The surface this nanobody covers on Listeria dUTPase is built from helices and neighbouring loops, with hydrophobic side chains lying among polar and charged ones. Nothing here comes from a binding experiment: every structure and outcome is computed.

Target sequence: MNIEKMLEIQTQVDAKIMEKVDIDKPLLQNNLKLALQVEIAEFANELQSFKHWKHNKVIDDAKVKDELADCIAFALALINHYDIGNLNTELMLNTSEAESENKDSEITYSLLESLRISSDIWGQDDVVNILLILLNLAKNTLHFTEEEIEKAYMAKAKINMERQEEGY

Starting nanobody: EVQLVESGGGLVQPGGSLTLSCAASGFTFDRYVLAWYRQAPGKKRELVAGVITRVVTVQMDSVKGRFTISRDNAKNSVYLQMNSLRAEDTAVYYCAASRLVKRGPDSEYWGQGTLVTVSS

Backbone model:
Amino acid sequence: MNIEKMLEIQTQVDAKIMEKVDIDKPLLQNNLKLALQVEIAEFANELQSFKHWKHNKVIDDAKVKDELADCIAFALALINHYDIGNLNTELMLNTSEAESENKDSEITYSLLESLRISSDIWGQDDVVNILLILLNLAKNTLHFTEEEIEKAYMAKAKINMERQEEGY
Amino acid sequence: EVQLVESGGGLVQPGGSLTLSCAASGFTFDRYVLAWYRQAPGKKRELVAGVITRVVTVQMDSVKGRFTISRDNAKNSVYLQMNSLRAEDTAVYYCAASRLVKRGPDSEYWGQGTLVTVSS
């Protein structure tokens, strides 16, 4: 999975969006933070880990990947917005599978930590932490391949570019 | 002054256990990735285990199931519990603190190391 390429593509998507937008940088930053929080919640809602009252949960992997792609897109947008430093991609891609037999517990705790960080973002490091948690969850708990994750993001980026060309 | 001080190394028999500790001072501990590296004679330093976030760790394959990394932000400390030790685990073990975003020379700190010897 090529995070550097995904950052470049996200820059192109955001540049296209910004062609029709006049917004100051602090407001844009806060909008991106809120959007990330919303998408993490929508991702949680599709994973249903916290829905202990539901029997016979049906998980739609396509919707899960779509919501994950939205989370990634806003995380990458925020990382680019802060425009600092070089990412430590070795640490981000070499996470270990957790020794847990309770998948729902791992999902719930990971997403709670993502939401906690997202509510108090002070800089690029915090957004990178969120992205790392989401990628680790996708790979090591949900067992998505890096190719599946990257493909889901690329499909989302393509849709977002097409919407801007159509006046979205 | 930034300090990372390792302790708990020593001589142990194969199959034995050790706990390595690293006490940190002089920086904002909870904002760093904490990791243990090791270097055997004639080999490159290699990542053993890291605690990247409160919920994410990394470990090399050869130590999975045998070593456990943990951190205590209240004590500014990171630990490596090493079980089922083997002769190939013999090395100098280093504590390191690093940032996920590298911004120049203050992005990484290293301890001086503690020797672990696994021998009969």
């Amino acid at each position: 999975m090529n995070i550097e390429k995904m950052l470049e593509i996200q820059t192109q998507v955001d540049a296209k969006i910004m062609e029709k937008v006049d917004i100051d940088k602090p407001l844009l930053q806060n909008n991106l933070k809120l959007a990330l929080q919303v998408e993490i919640a929508e991702f949680a809602n599709e994973l249903q880990s916290f829905k202990h009252w539901k029997h016979n949960k049906v998980i739609d992997d396509a919707k899960v990947k779509d919501e994950l792609a939205d989370c990634i897109a806003f995380a990458l947008a925020l990382i680019n917005h802060y425009d600092i430093g070089n990412l430590n991609t070795e640490l981000m891609l070499n996470t270990s599978e957790a020794e847990s037999e309770n998948k729902d517990s791992e999902i719930t705790y990971s997403l709670l930590e993502s939401l906690r960080i997202s509510s108090d973002i002070w800089g690029q490091d915090d957004v990178v932490n969120i992205l790392l948690i989401l990628l680790n969850l996708a790979k090591n708990t949900l067992h998505f391949t890096e190719e599946e994750i990257e493909k889901a993001y690329m499909a989302k980026a393509k849709i977002n570019m097409e919407r801007q060309e159509e006046g979205y | 002054e930034v300090q990372l001080v390792e302790s708990g190394g020593g001589l142990v028999q194969p199959g034995g256990s050790l706990t390595l500790s690293c006490a940190a001072s002089g920086f904002t501990f909870d904002r760093y990735v904490l990791a243990w590296y090791r270097q055997a004679p004639g080999k490159k330093r290699e990542l053993v285990a890291g605690v990247i976030t409160r919920v994410v760790t990394v470990q090399m394959d050869s130590v999975k199931g045998r070593f456990t990394i943990s951190r205590d932000n209240a004590k500014n400390s990171v630990y490596l519990q090493m079980n089922s030790l083997r002769a190939e685990d013999t090395a100098v073990y280093y504590c390191a603190a690093s940032r996920l975003v590298k911004r120049g020379p203050d992005s990484e700190y290293w301890g001086q190391g503690t020797l672990v010897t696994v021998s009969s």

Residues are numbered sequentially along each chain, without an antibody numbering scheme. Each variant is made from the best design so far.

The first swap, p.Thr53Asn, replaces a CDR2 threonine that rests against target Asn129 and Ile133. Predicted affinity improves over the start, and the swap is kept. The asparagine still touches Ile133 and now hydrogen-bonds to Asn129, so its amide may be a better match for that polar neighbour.

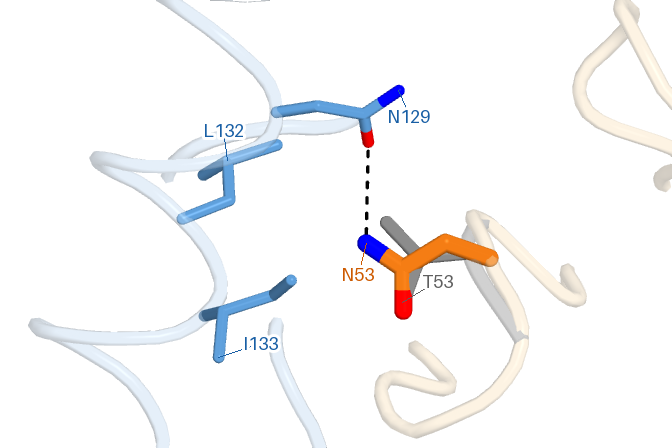
The p.Thr53Asn swap, with the old side chain gray, the new one orange, and target Asn129, Leu132 and Ile133 blue. Dashes in these pictures mark polar contacts in a single prediction; the discussion ignores those that don't recur across predictions.

The p.Asn53Tyr swap exchanges that hydrogen-bonding amide for an aromatic ring. With it introduced, modelled affinity holds about steady, and Asn53 stays. Tyrosine gives up the bond but lies against target Glu113, Ile117, Asn129 and Ile133, so broader packing may make up the difference.

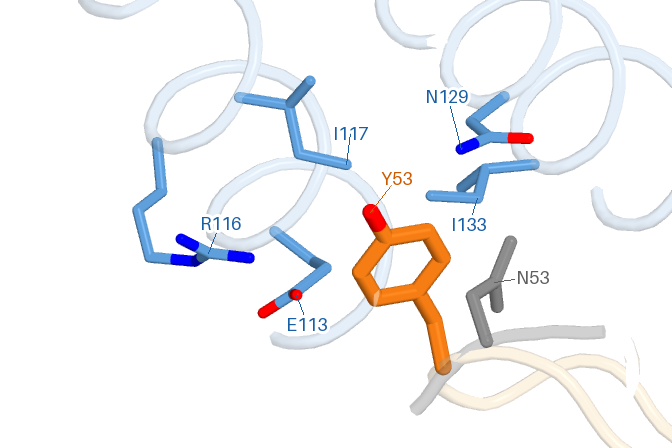
The p.Asn53Tyr swap among target Glu113, Arg116, Ile117, Asn129 and Ile133.

In CDR2, p.Gln59Tyr alters a residue joined to target Ser96 by a backbone hydrogen bond. The computed interaction keeps roughly the strength of the best design so far, and the swap is set aside. The bond persists, which suggests that it does not need glutamine.

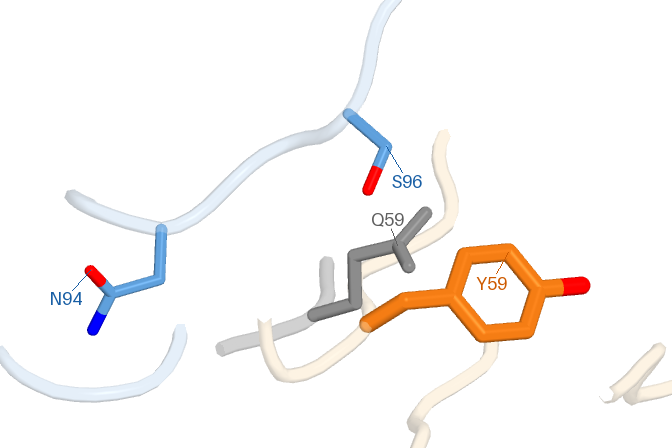
The p.Gln59Tyr swap near target Asn94 and Ser96.

In CDR3, p.Val101Tyr replaces a valine nestled among target Gly85, Gln124, Asp125 and Val128. This binder is expected to bind far less avidly than the best design so far, so valine remains. The variant cannot be placed reliably on the target, leaving its contacts unknown. Plausibly the ring is too large for the space valine fills.

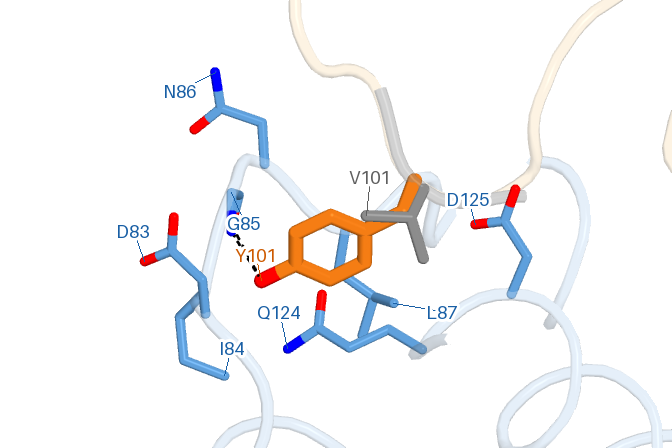
The p.Val101Tyr swap with target Ile84, Gly85, Gln124 and Asp125.

The p.Ile52Leu swap moves a branch point in a CDR2 side chain touching target Leu91 and Leu132. Carrying it, the binder is improved in predicted binding, and Leu52 goes forward. Leucine touches the same residues, so the contacts do not explain the gain; its shape may simply fit more comfortably.

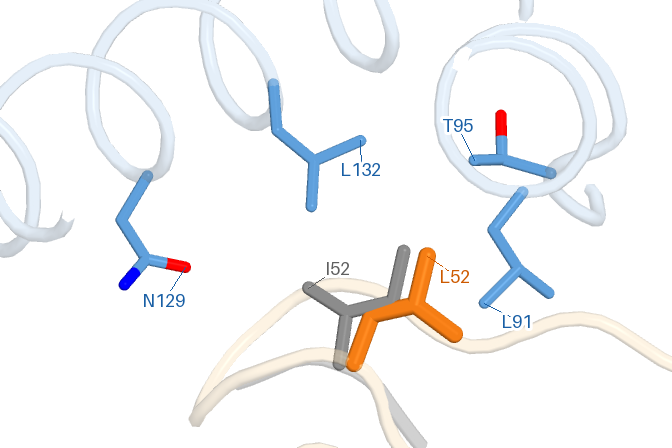
The p.Ile52Leu swap beside target Leu91, Thr95, Asn129 and Leu132.

The p.Val58Lys swap puts a long, charged side chain where a CDR2 valine meets target Asn94 and Thr95. With it, computed binding holds about steady, and valine is retained. Lysine lies against Asn94 and their backbones hydrogen-bond, but the Thr95 contact goes, perhaps an even trade.

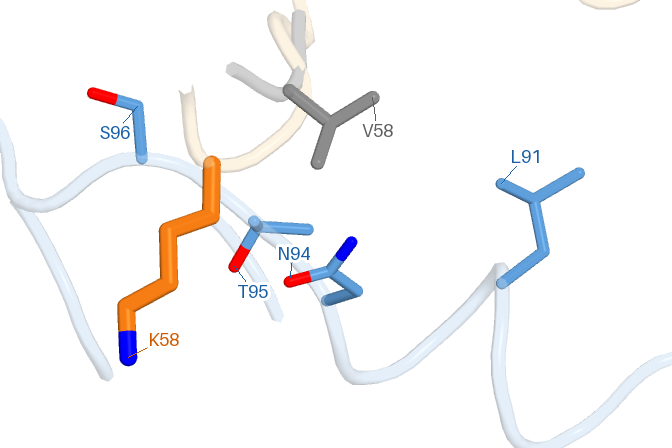
The p.Val58Lys swap with target Leu91, Asn94, Thr95 and Ser96.

The p.Val101Leu swap adds one carbon to the CDR3 valine seated between target Gly85 and the helix bearing Gln124, Asp125 and Val128. Predicted affinity is greatly diminished versus the best design so far, and the swap is dropped. The binder shifts, with leucine now touching target Leu91 and making a backbone hydrogen bond to Asn129. Together with the tyrosine result, this suggests a niche too tight for larger side chains, even hydrophobic ones.

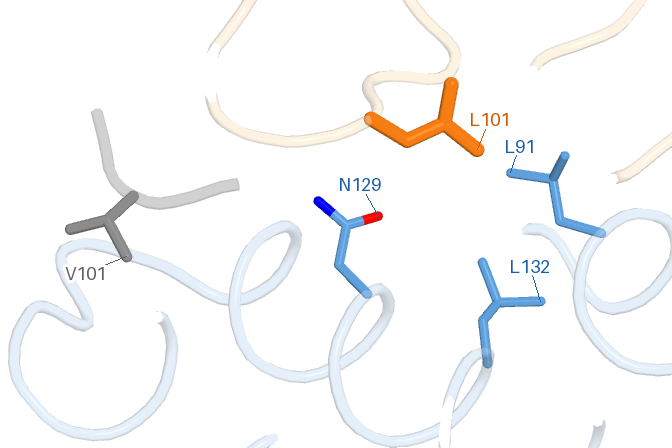
The p.Val101Leu swap, with the old binder laid onto the new pose, near target Leu91, Asn129 and Leu132.

The p.Thr57Gln swap changes a CDR2 residue whose backbone pairs with that of target Ser96. With glutamine introduced, modelled affinity stays about level, and threonine is kept. The hydrogen bond survives, as is reasonable for a contact that uses neither side chain.

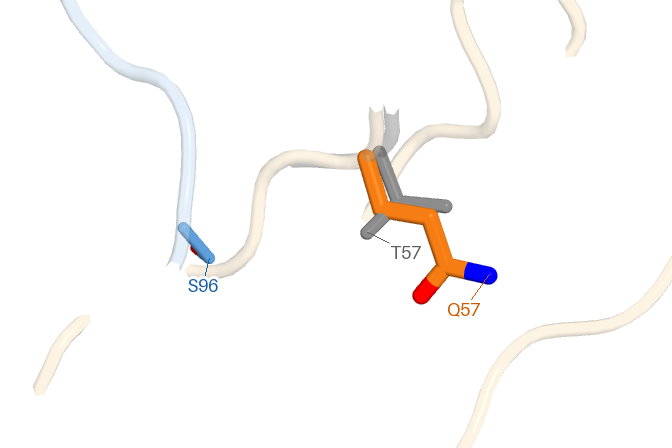
The p.Thr57Gln swap next to target Ser96.

The p.Val56Arg swap replaces a CDR2 valine surrounded by target Thr95, Leu132, Ile133 and Asn136. The predicted interaction loses much strength against the best design so far, so valine stays. Arginine still touches Asn136 and forms a salt bridge with target Glu106, but leaves the other partners. The charge pair probably cannot repay the lost hydrophobic packing.

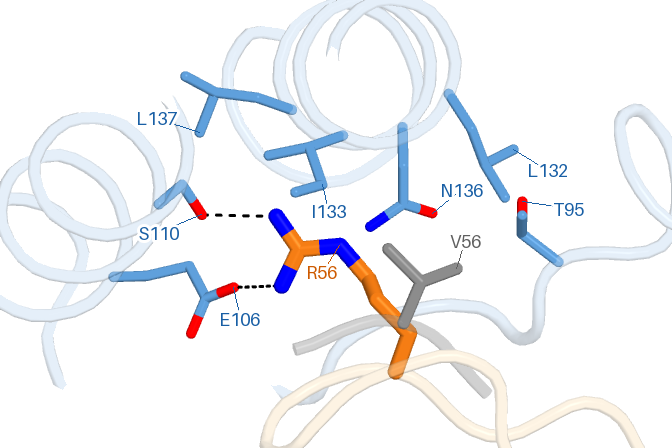
The p.Val56Arg swap among target Thr95, Glu106, Leu132, Ile133 and Asn136.

The p.Ser98Ile swap enlarges a CDR3 serine that has no consistent contact with the target. This binder is expected to bind more avidly than the best design so far, and Ile98 is adopted. Isoleucine reaches target Leu91, although binder Leu52 loses its contact there. Covering Leu91 with a nonpolar side chain from CDR3 is the likely benefit.

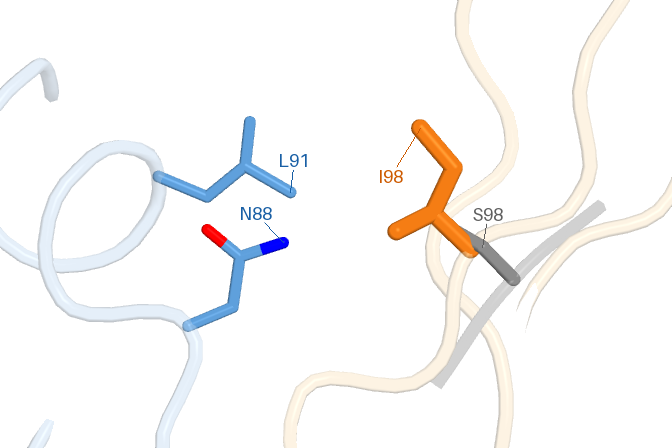
The p.Ser98Ile swap beside target Asn88 and Leu91.

The p.Leu100Tyr swap alters a CDR3 leucine that touches target Leu91 and Val128 and pairs its backbone with that of Asn88. Carrying it, the binder is impaired in computed binding, and leucine is retained. Tyrosine keeps the pairing, adds a backbone hydrogen bond to target Asp125, and spreads over Asp125, Val128, Asn129 and Leu132. However, it leaves Leu91, and binder Val56 and Val101 lose hydrophobic contacts, so the ring may disturb more useful packing than it supplies.

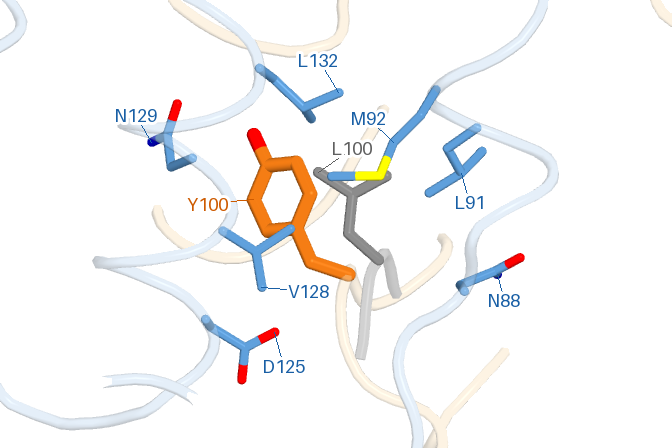
The p.Leu100Tyr swap among target Asn88, Leu91, Asp125, Val128, Asn129 and Leu132.

The p.Leu100Gly swap removes the same side chain from its place against target Leu91 and Val128. With it, predicted binding weakens sharply, and the swap is discarded. Glycine retains only the backbone bond to target Asn88, and CDR2 contacts rearrange. Lost packing and a more flexible loop are likely causes; leucine seems to fit here better than either extreme of size.

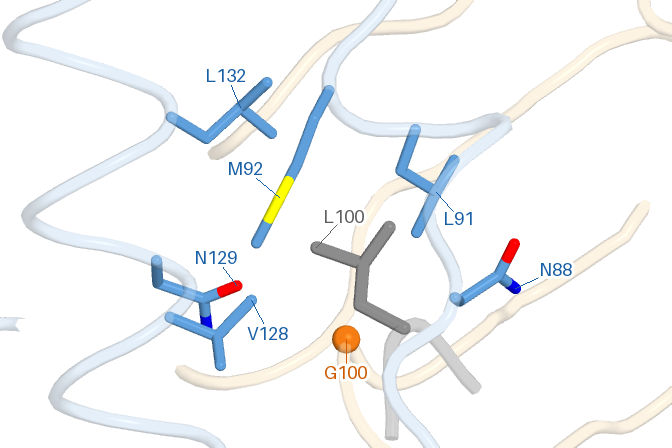
The p.Leu100Gly swap with target Asn88, Leu91, Met92 and Val128.

In CDR1, p.Arg31Lys changes an arginine that only grazes target Asp125. Modelled affinity is essentially retained from the best design so far, which keeps its arginine. Lysine brushes the same residue with the same charge, which probably explains the similar result.

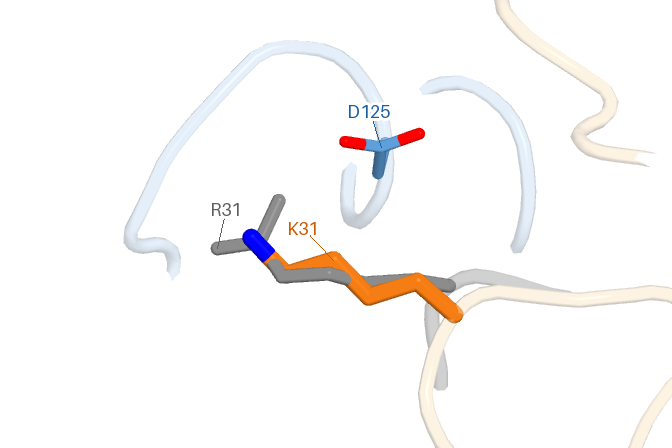
The p.Arg31Lys swap near target Asp125.

The p.Val58Lys/p.Arg103Ile variant changes both the CDR2 valine against target Asn94 and Thr95 and a CDR3 arginine against target Ile84. With the pair introduced, predicted affinity rises, and both swaps are kept. Lys58 pairs backbones with Asn94 and lies along target Asn94, Thr95 and Ser96, while Ile103 offers Ile84 a nonpolar partner. The lysine alone made little difference in an earlier design, which hints at a role for isoleucine, but that swap is not tested alone and the gain belongs to the pair.

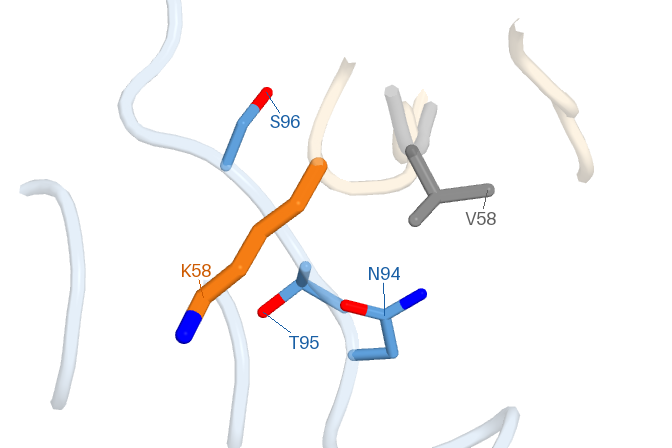
The p.Val58Lys swap alongside target Asn94, Thr95 and Ser96.

The p.Lys102Glu swap reverses the charge of a CDR3 residue that touches target Asn88 and pairs backbones with target Asn86. The computed interaction loses strength against the best design so far, and lysine stays. Glutamate keeps both contacts and adds a hydrogen bond to Asn88, so its own contacts do not explain the loss. A negative charge may be less welcome on this acidic target.

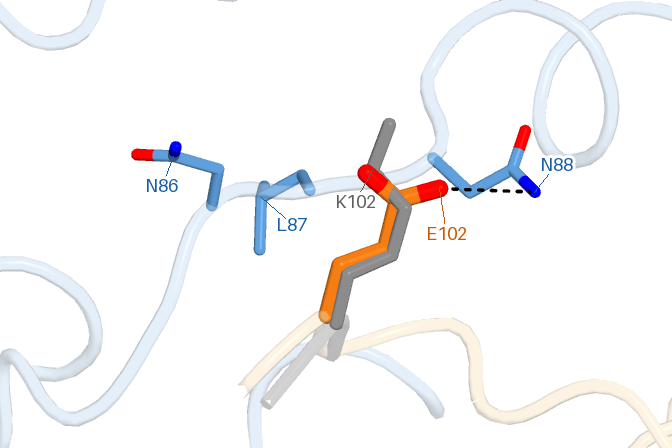
The p.Lys102Glu swap beside target Asn86, Leu87 and Asn88.

The best design overall carries p.Ile52Leu/p.Thr53Asn/p.Val58Lys/p.Ser98Ile/p.Arg103Ile. It is predicted to bind far better than the start, with a confidently modelled interface.

Final nanobody: EVQLVESGGGLVQPGGSLTLSCAASGFTFDRYVLAWYRQAPGKKRELVAGVLNRVVTKQMDSVKGRFTISRDNAKNSVYLQMNSLRAEDTAVYYCAAIRLVKIGPDSEYWGQGTLVTVSS

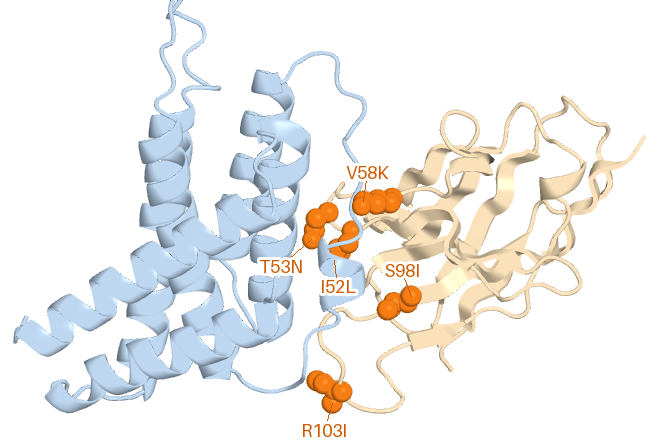
The final complex, with the target pale blue, the binder pale orange, and side chains that differ from the start as orange spheres.

The predictions favor a binder that covers target Leu91, Val128, Leu132 and Ile133 with aliphatic side chains of the appropriate size: leucine at binder positions 52 and 100, isoleucine at 98, and valine at 56 and 101. In the final model, binder Val55 takes over the packing first made by Val56. Backbone hydrogen bonds flank this patch, tying CDR3 to target Asn86 and Asn88, and CDR2 to target Asn94 and Ser96.

Elsewhere on the binder, the predictions favor asparagine or tyrosine at 53, lysine at 102, and Lys58 together with Ile103, while positions 31, 57 and 59 tolerate the swaps tried. They argue against enlarging Val101, replacing Leu100 with tyrosine or glycine, and placing arginine at 56 or glutamate at 102, even where the swap brings a new hydrogen bond or salt bridge.